Side-chain swaps in a nanobody modelled against a Puniceicoccales protein

The target was a protein annotated as "pathogenicity locus" from Puniceicoccales, and the sequence used may represent a single domain. The binder was a nanobody of 117 residues.

Target sequence: MKGRGGAGTLDSLIPLAELDAFMPPRKKKETDYEALSSSFMRVPKMKVDAARALLSLGLKQIYQLEGRSPDSLFDEYKKLQPKADLELRACFRLAVYYAENQPPDPAMMELSVWRK

Starting nanobody sequence: QVQLVESGGGLVQAGGSLRLSCAASGISVSSVSMAWYRQDPGKQRALVARIFRRGRITYDDSVKGRFTISRDNAKNTVHLQMNSLKPEDTAVYYCNANLAAFELEYWGQGTQVTVSS

Here is the predicted structure of the unmutated complex.
Amino acid sequence: MKGRGGAGTLDSLIPLAELDAFMPPRKKKETDYEALSSSFMRVPKMKVDAARALLSLGLKQIYQLEGRSPDSLFDEYKKLQPKADLELRACFRLAVYYAENQPPDPAMMELSVWRK
Amino acid sequence: QVQLVESGGGLVQAGGSLRLSCAASGISVSSVSMAWYRQDPGKQRALVARIFRRGRITYDDSVKGRFTISRDNAKNTVHLQMNSLKPEDTAVYYCNANLAAFELEYWGQGTQVTVSS
Repeated sequence: MKGRGGAGTLDSLIPLAELDAFMPPRKKKETDYEALSSSFMRVPKMKVDAARALLSLGLKQIYQLEGRSPDSLFDEYKKLQPKADLELRACFRLAVYYAENQPPDPAMMELSVWRK
Repeated sequence: QVQLVESGGGLVQAGGSLRLSCAASGISVSSVSMAWYRQDPGKQRALVARIFRRGRITYDDSVKGRFTISRDNAKNTVHLQMNSLKPEDTAVYYCNANLAAFELEYWGQGTQVTVSS
């Protein structure tokens, strides 16, 4: 399985009429498929939930994480999901680190490093 | 400790060129995102150009085609080649290093660029 699930833009989160005539609500399975096939899943130790969260913010490629504050990205995500798990913040930190550090230091590629 | 030192500013006539340099110590310019910002009196600093760690580059629309950011890893420096300078390019220019995953940011002291009509 290597195709991208549908190419949602952030406007898949626009509730209303802008695209209603053309777009059904995104199904949970389509969102999971898009996340599983995303480039974010190439980050070591990356979780599908975190890839899904990044996609929901309109990010699609690892390079788009360069220069982005992971804590600010998580705060933006919390506007969509107010009870978002702090584990996702650690994943965002790991992913931004990975995007900015190639090759990554193996010691920094542990989620426990990023939970604090 | 991290230190960024800008040089190469000065007075130049419109249409002229300047090359700004940023010498870094305490960090490797190849391991971080490096940028040039400008500051006009009474305003916040504005991004002019950025080179990301992996080599992707972005420019403010007002300088595209005229300015070039580059990185010299051997000398641990970043440059801003400023061509076809206009009076509105007059500002203090700052070097910036960004470690986004760690929420850390470093600034130089700035170098004045003045473009006379």

The site combined helical target residues, including Tyr63, Pro70, Asp71, Val96, Tyr97, Glu100, Met108 and Trp114, with loop residues Glu66 to Ser69, Asn101 and Gln102. The starting nanobody approached it with two of its binding loops, CDR2 and CDR3. Residues are numbered sequentially along each chain, without an antibody numbering scheme. All structures and binding effects described here were computed, and none is an experimental measurement.

(1) The first mutant carried R54Y, replacing a CDR2 arginine that lay against the target's Gln102. Predicted affinity was lower than for the starting design, which was retained. The mutant could not be placed on the target with confidence, so its contacts offered no explanation.

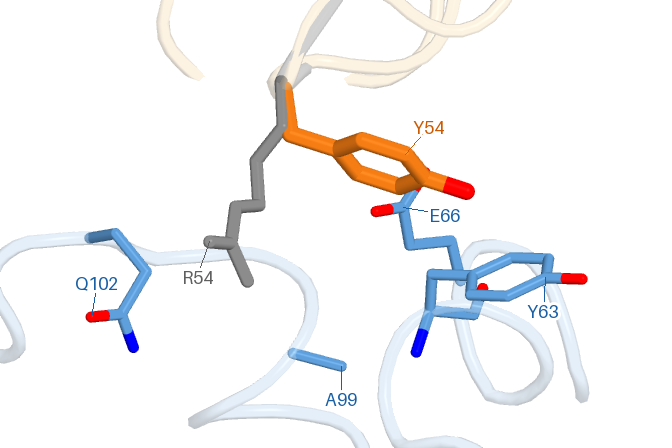
R54Y, overlaid on the earlier design's pose near target Tyr63, Glu66, Ala99 and Gln102, with the old side chain gray, the new one orange and target residues blue. Each close-up shows one of several predicted models, with close polar atoms joined by dashes; the text goes by what most predictions agree on, which may be fewer bonds.

(2) T58E/L99M changed a threonine in CDR2 and a leucine in CDR3, neither of which touched the target consistently. The pair was predicted to strengthen binding, and this mutant became the best design so far. Glu58 remained out of steady contact and Met99 only grazed the target's Glu100, but the backbone of binder Ala100 gained a hydrogen bond to that glutamate. A better-seated CDR3 may account for the gain, although neither swap could be credited alone.

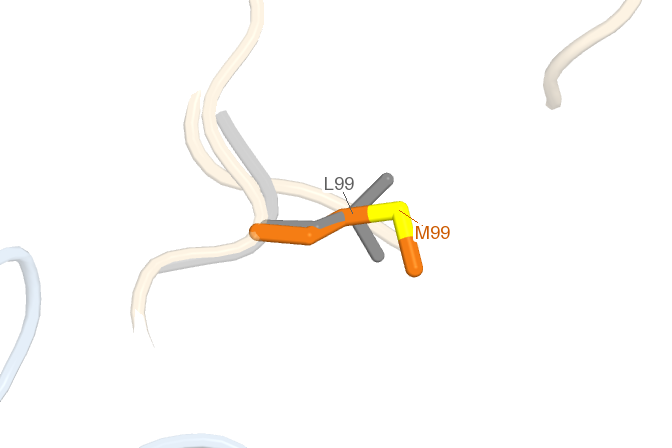
L99M, with no target residue near enough to be drawn.

(3) R53K exchanged a CDR2 arginine that rested on the target's Asn101 and hydrogen-bonded to it. Computed binding went up sharply, and the swap was carried forward. Lys53 kept the hydrogen bond without the packing, while the neighbouring Arg54 now also lay against target Glu100. In this setting, the slimmer lysine may have let Arg54 settle closer to the acidic side chain.

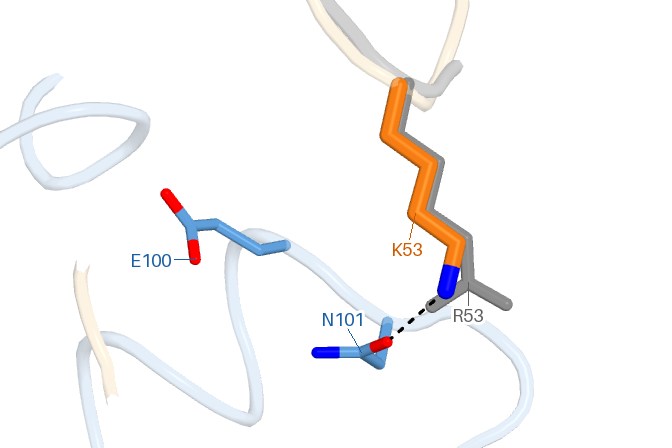
R53K beside target Glu100 and Asn101.

(4) In CDR3, F102Q replaced a phenylalanine that sat against Tyr97, Met108 and Trp114 of the target. Predicted affinity was far lower than for the best design so far. Gln102 of the binder merely brushed target Tyr97 and Glu100. These aromatic and sulfur-containing side chains form a hydrophobic patch, which a polar amide probably could not cover as the ring had.

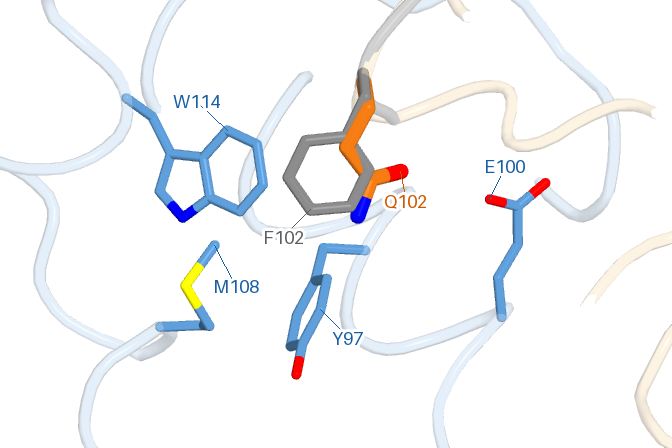
F102Q among target Tyr97, Glu100, Met108 and Trp114.

(5) R54N/N98H altered Arg54, which lay on target Glu100 and Gln102, and Asn98 of CDR3, which lightly touched target Gly67 and Glu100. Together they were predicted to be strongly deleterious. Asn54 hydrogen-bonded to target Glu66 instead, His98 only skimmed Gly67, and binder Arg56 lost its hydrogen bond to the backbone of target Tyr63. Disturbance of CDR2 may have contributed, but the two swaps could not be separated.

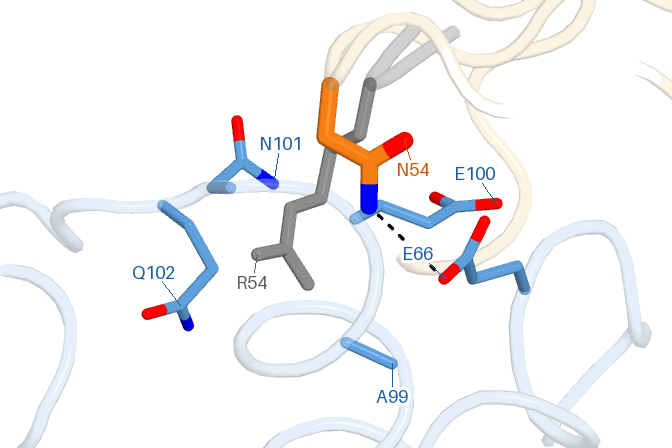
R54N with target Glu66, Ala99, Glu100, Asn101 and Gln102.

(6) R54K kept the positive charge of the arginine that spanned the target's Glu100 and Gln102. Computed binding went down, and arginine was retained. Lys54 still reached Gln102 but no longer packed against Glu100. Charge alone evidently did not reproduce the interaction, perhaps because lysine lacks the broad, flat guanidinium group.

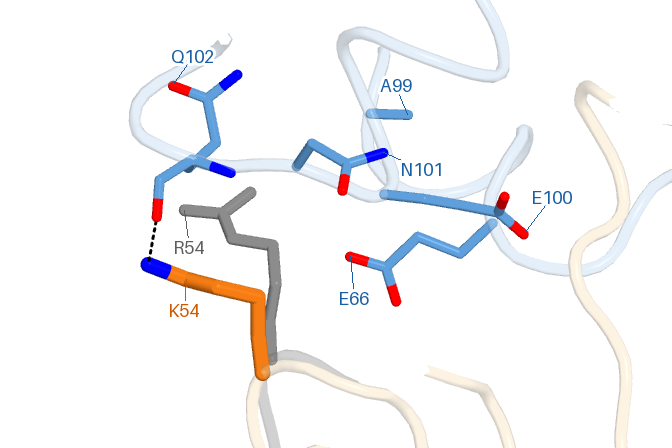
R54K with target Glu66, Ala99, Glu100, Asn101 and Gln102.

(7) R56E reversed the charge of a CDR2 arginine that formed a salt bridge with target Glu66, leaned on Tyr63 and hydrogen-bonded to its backbone. The swap was predicted to weaken binding. Glu56 kept only the packing on Tyr63. Binder Ser33 gained contact with Glu66, and Phe52 with Tyr63 and Gln64, but Lys53 and Arg54 lost their hold on target Glu100, Asn101 and Gln102. Loss of the salt bridge probably let CDR2 resettle, with the new contacts compensating only in part.

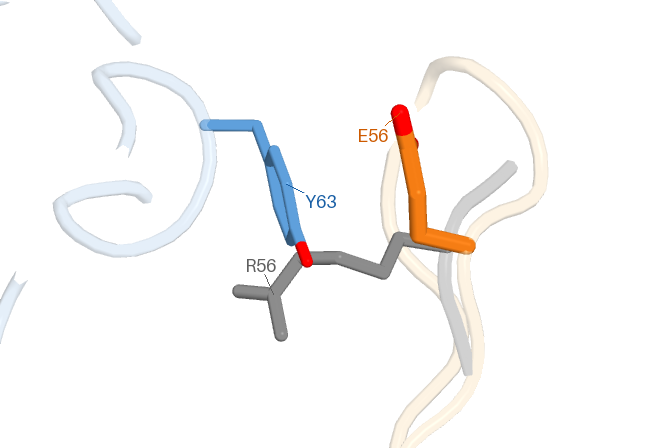
R56E beside target Tyr63, with the old binder superposed on the new pose.

(8) R56I put a branched hydrophobic residue in place of the same arginine, the partner of target Tyr63 and Glu66. Predicted affinity was much lower. Ile56 made only glancing contact with Glu66, and Arg54 came away from target Glu100. Like glutamate, isoleucine could supply neither the positive charge nor the side-chain hydrogen bond donor, which suggested that both mattered here.

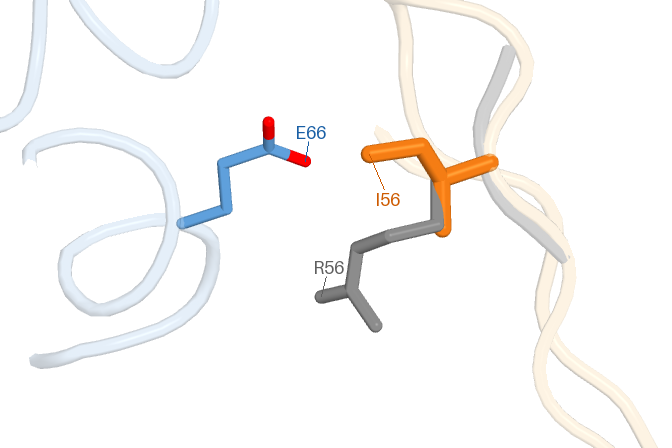
R56I beside target Glu66, with the old binder superposed on the new pose.

(9) N98L replaced the CDR3 asparagine that had only faint contact with target Gly67 and Glu100. This was predicted to be beneficial, and the mutant took over as the best design so far. Leu98 packed properly against Gly67. Because glycine has no side chain, it leaves the backbone exposed, and leucine may have covered that surface more snugly than asparagine or histidine.

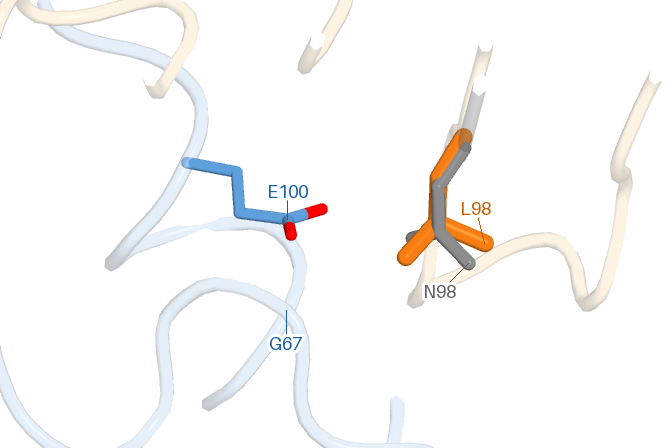
N98L near target Gly67 and Glu100.

(10) E103Y removed a CDR3 glutamate that lay on target Ser69 and Asp71 and hydrogen-bonded to Ser69 and the Asp71 backbone, while bringing its negative charge close to that aspartate. Computed binding went down steeply. The pose shifted, with Tyr103 resting on Pro70 and Asp71 and hydrogen-bonding to the aspartate's backbone and side chain. Lys53 gained a bond to the backbone of target Glu100, but Arg54 left that residue. Losing Ser69 and the earlier pose apparently outweighed any relief of charge repulsion.

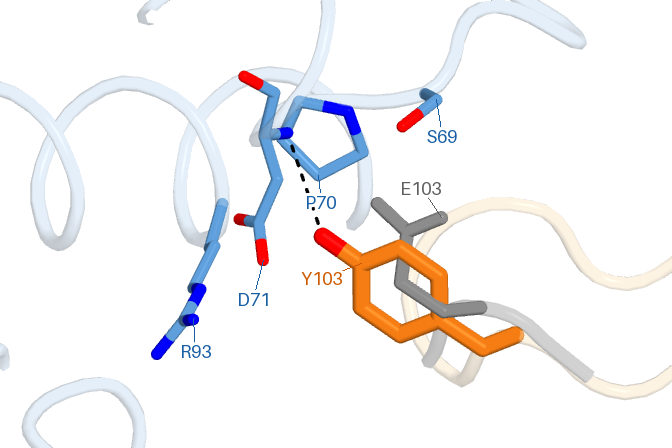
E103Y with target Ser69, Pro70, Asp71 and Arg93.

(11) F102D introduced an acid in place of the ring that covered target Tyr97, Met108 and Trp114. The change was predicted to weaken binding greatly. Asp102 scarcely reached Trp114, and the backbones of binder Ala100 and Ala101 both lost their hydrogen bonds to target Glu100. As with glutamine, a polar side chain seemed ill suited to this patch, and the ring may also have steadied the adjoining backbone.

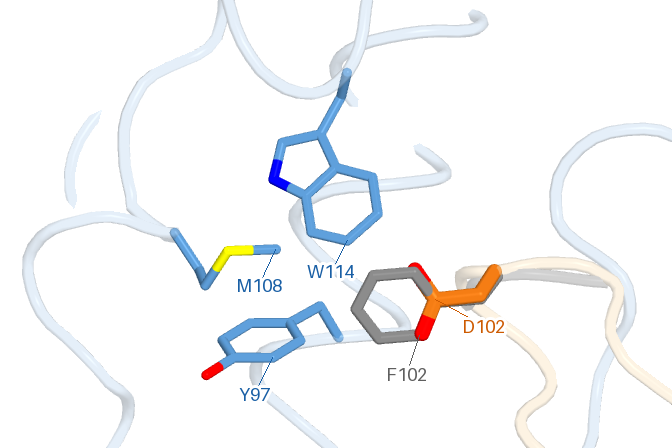
F102D facing target Tyr97, Met108 and Trp114.

(12) A101E enlarged a CDR3 alanine that nestled against target Val96, Tyr97 and Trp114 and bonded through its backbone to Glu100. Predicted affinity was far lower. In a shifted pose, Glu101 kept the hydrophobic contacts and hydrogen-bonded to target Asn101, but its charge sat near Glu100. Both backbone bonds to Glu100 disappeared, as did the contact of binder Phe102 with Tyr97. Crowding and repulsion were the likely causes.

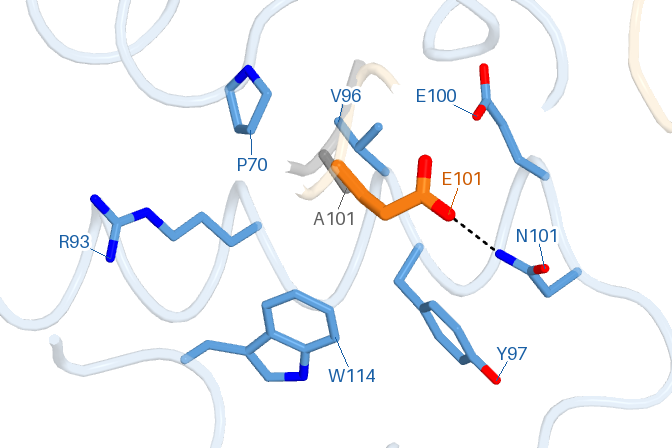
A101E among target Val96, Tyr97, Glu100, Asn101 and Trp114, with the old binder superposed on the new pose.

(13) K53Y placed an aromatic ring where lysine had hydrogen-bonded to the target's Asn101. It was predicted to be strongly deleterious. Tyr53 lay across target Glu100 and Asn101 and bonded to the Gln102 backbone, and binder Ala100 gained contact with Arg68. However, the Asn101 hydrogen bond was gone and Arg54 no longer touched Glu100. The ring may have displaced more useful interactions than it added.

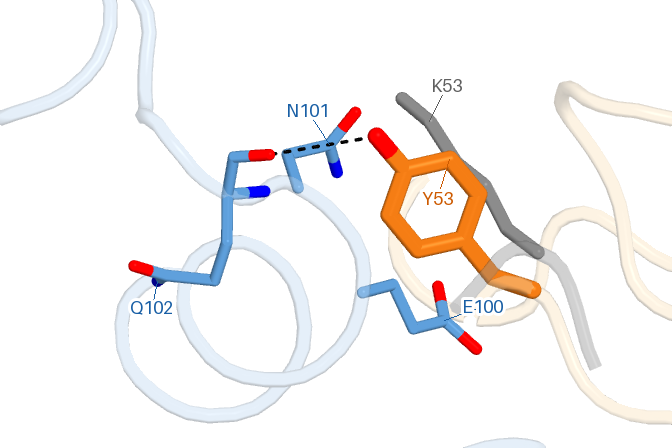
K53Y with target Glu100, Asn101 and Gln102.

(14) A100N changed the CDR3 alanine that sat against target Gly67 and bonded through its backbone to target Glu100. Computed binding went down by a wide margin. No reliable pose emerged, so the possibility that asparagine was too large or too polar for this space remained a conjecture.

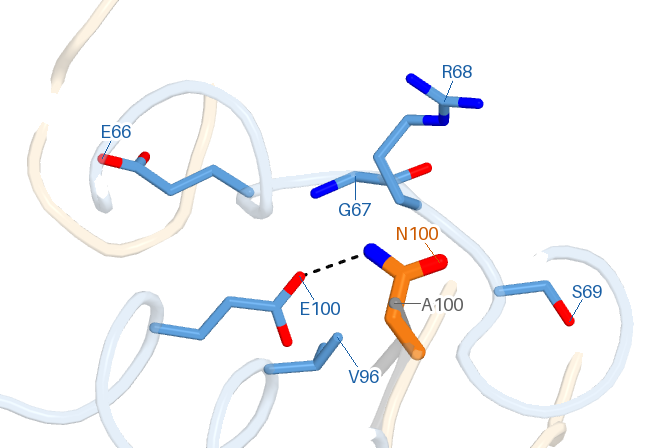
A100N near target Gly67, Arg68, Val96 and Glu100.

(15) A100S added just a hydroxyl group to the same alanine, between target Gly67 and Glu100. Predicted affinity was again much lower. Ser100 stayed on Gly67 and hydrogen-bonded to Glu100, but the backbone bond from binder Ala101 to that glutamate was lost. The hydroxyl may have competed with the backbone for the carboxylate, and both mutants were consistent with a preference for a small nonpolar residue.

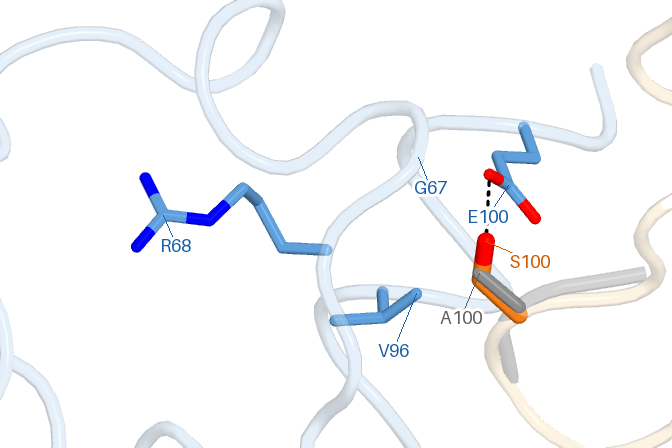
A100S with target Gly67, Arg68, Val96 and Glu100.

(16) M99I/A101P replaced Met99, which grazed target Glu100, and Ala101, which bonded to that glutamate and touched Val96, Tyr97 and Trp114. The combination was predicted to weaken binding severely. Ile99 had no consistent contact, whereas Pro101 extended its packing to target Pro70 and Arg93, and binder Phe52 reached Gly67. Both backbone bonds to Glu100 were lost, and Phe102 left Tyr97. Proline has no backbone NH to donate, a plausible cause, though its effect was not isolated from that of isoleucine.

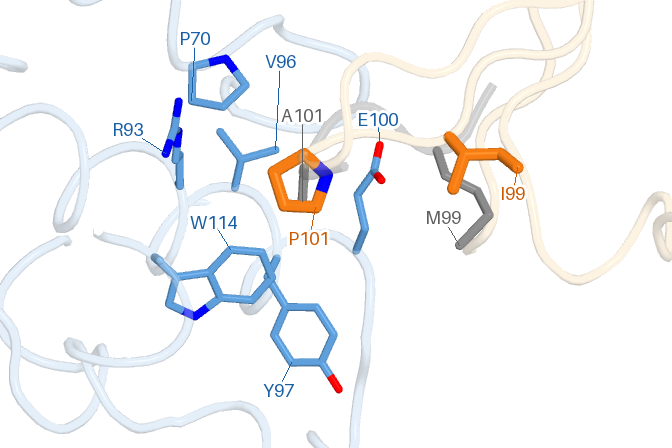
A101P, from M99I/A101P, among target Pro70, Arg93, Val96, Tyr97, Glu100 and Trp114.

(17) K53Y/A101Y substituted tyrosine for both the lysine bonded to target Asn101 and the alanine lodged against Val96, Tyr97 and Trp114. Computed binding went down sharply, and the pose was too uncertain to interpret. K53Y alone had already been very costly in the predictions, so the contribution of Tyr101 could not be judged.

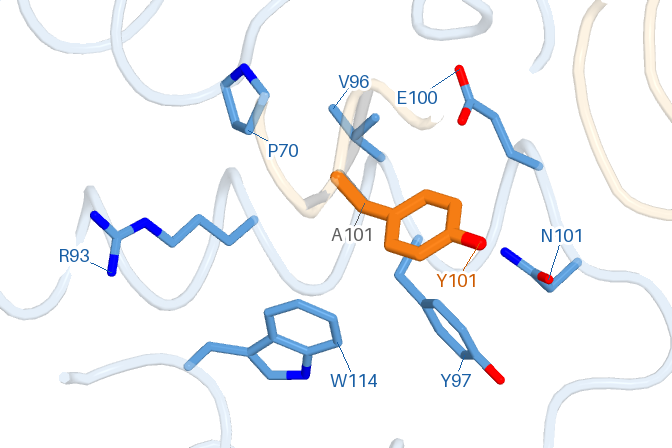
A101Y near target Val96, Tyr97, Glu100 and Trp114.

(18) K53R/R54S restored arginine at the position bonded to target Asn101 and shortened the residue lying on Glu100 and Gln102. The pair was predicted to be roughly neutral and was not adopted. In an altered pose, Arg53 kept the Asn101 bond and Ser54 hydrogen-bonded to target Glu66. Arg54 was thus not indispensable, and the earlier advantage of Lys53 may have depended on having that bulky neighbour.

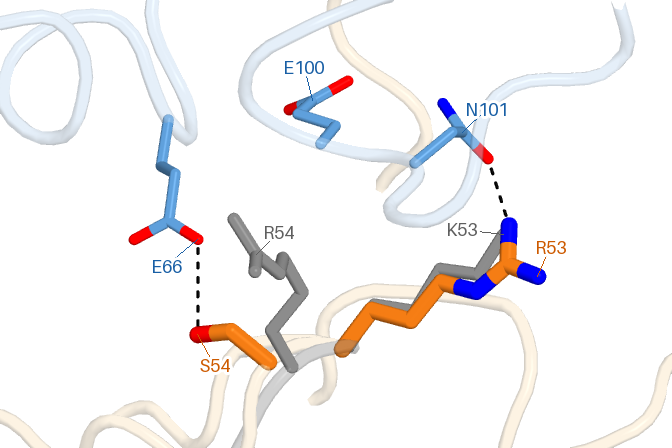
K53R/R54S with target Glu66, Glu100 and Asn101, the old binder superposed on the new pose.

(19) R54Y/F102I replaced the arginine on target Glu100 and Gln102 and the phenylalanine on Tyr97, Met108 and Trp114. Predicted affinity was far lower. Tyr54 kept both contacts and bonded to the target's Gln102 backbone, while Lys53 gained a bond to the Glu100 backbone. Ile102 touched only Trp114, and binder Glu103 lost its packing on Ser69 and Asp71 and its bond to the Asp71 backbone. Poorer coverage of the hydrophobic patch probably contributed, but R54Y had also been unfavorable alone in the starting design.

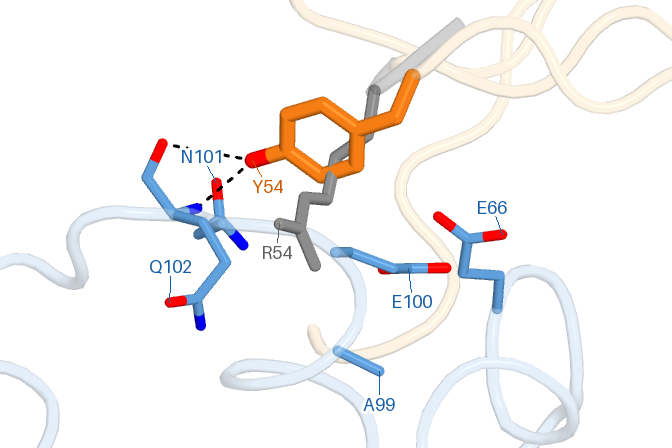
R54Y with target Glu66, Ala99, Glu100, Asn101 and Gln102.

The best design overall was mutant 9, which carried R53K/T58E/N98L/L99M. Its predicted affinity was far higher than that of the starting nanobody, and its interface was modelled with confidence.

Final nanobody sequence: QVQLVESGGGLVQAGGSLRLSCAASGISVSSVSMAWYRQDPGKQRALVARIFKRGRIEYDDSVKGRFTISRDNAKNTVHLQMNSLKPEDTAVYYCNALMAAFELEYWGQGTQVTVSS

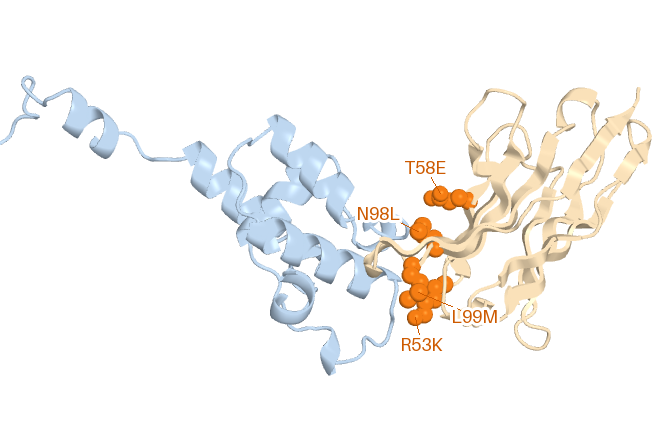
The whole final complex, with the target pale blue, the binder pale orange and side chains that differ from the start shown as orange spheres.

In CDR3, the predictions favored an aromatic ring at binder position 102 to cover target Tyr97, Met108 and Trp114. They favored alanines at 100 and 101, small enough to fit against Gly67 and the hydrophobic patch while their backbones bonded to target Glu100. Leucine suited position 98, over Gly67, and glutamate at 103 was preferred to tyrosine despite the nearby Asp71. Glu58 and Met99 helped only as a tested pair and made little direct contact.

In CDR2, where Phe52 lay untested against target Glu66, the predictions favored long basic side chains: Arg56 for Glu66 and Tyr63, Lys53 for Asn101, and Arg54 for Glu100 and Gln102, with Arg53 plus Ser54 a comparable alternative. They argued against polar residues at binder positions 100 and 102, an acid at 101, tyrosine at 53, and loss of the arginine at 56. Added contacts generally did not improve predicted binding when they came at the expense of the hydrogen bonds and packing around the target's Glu100.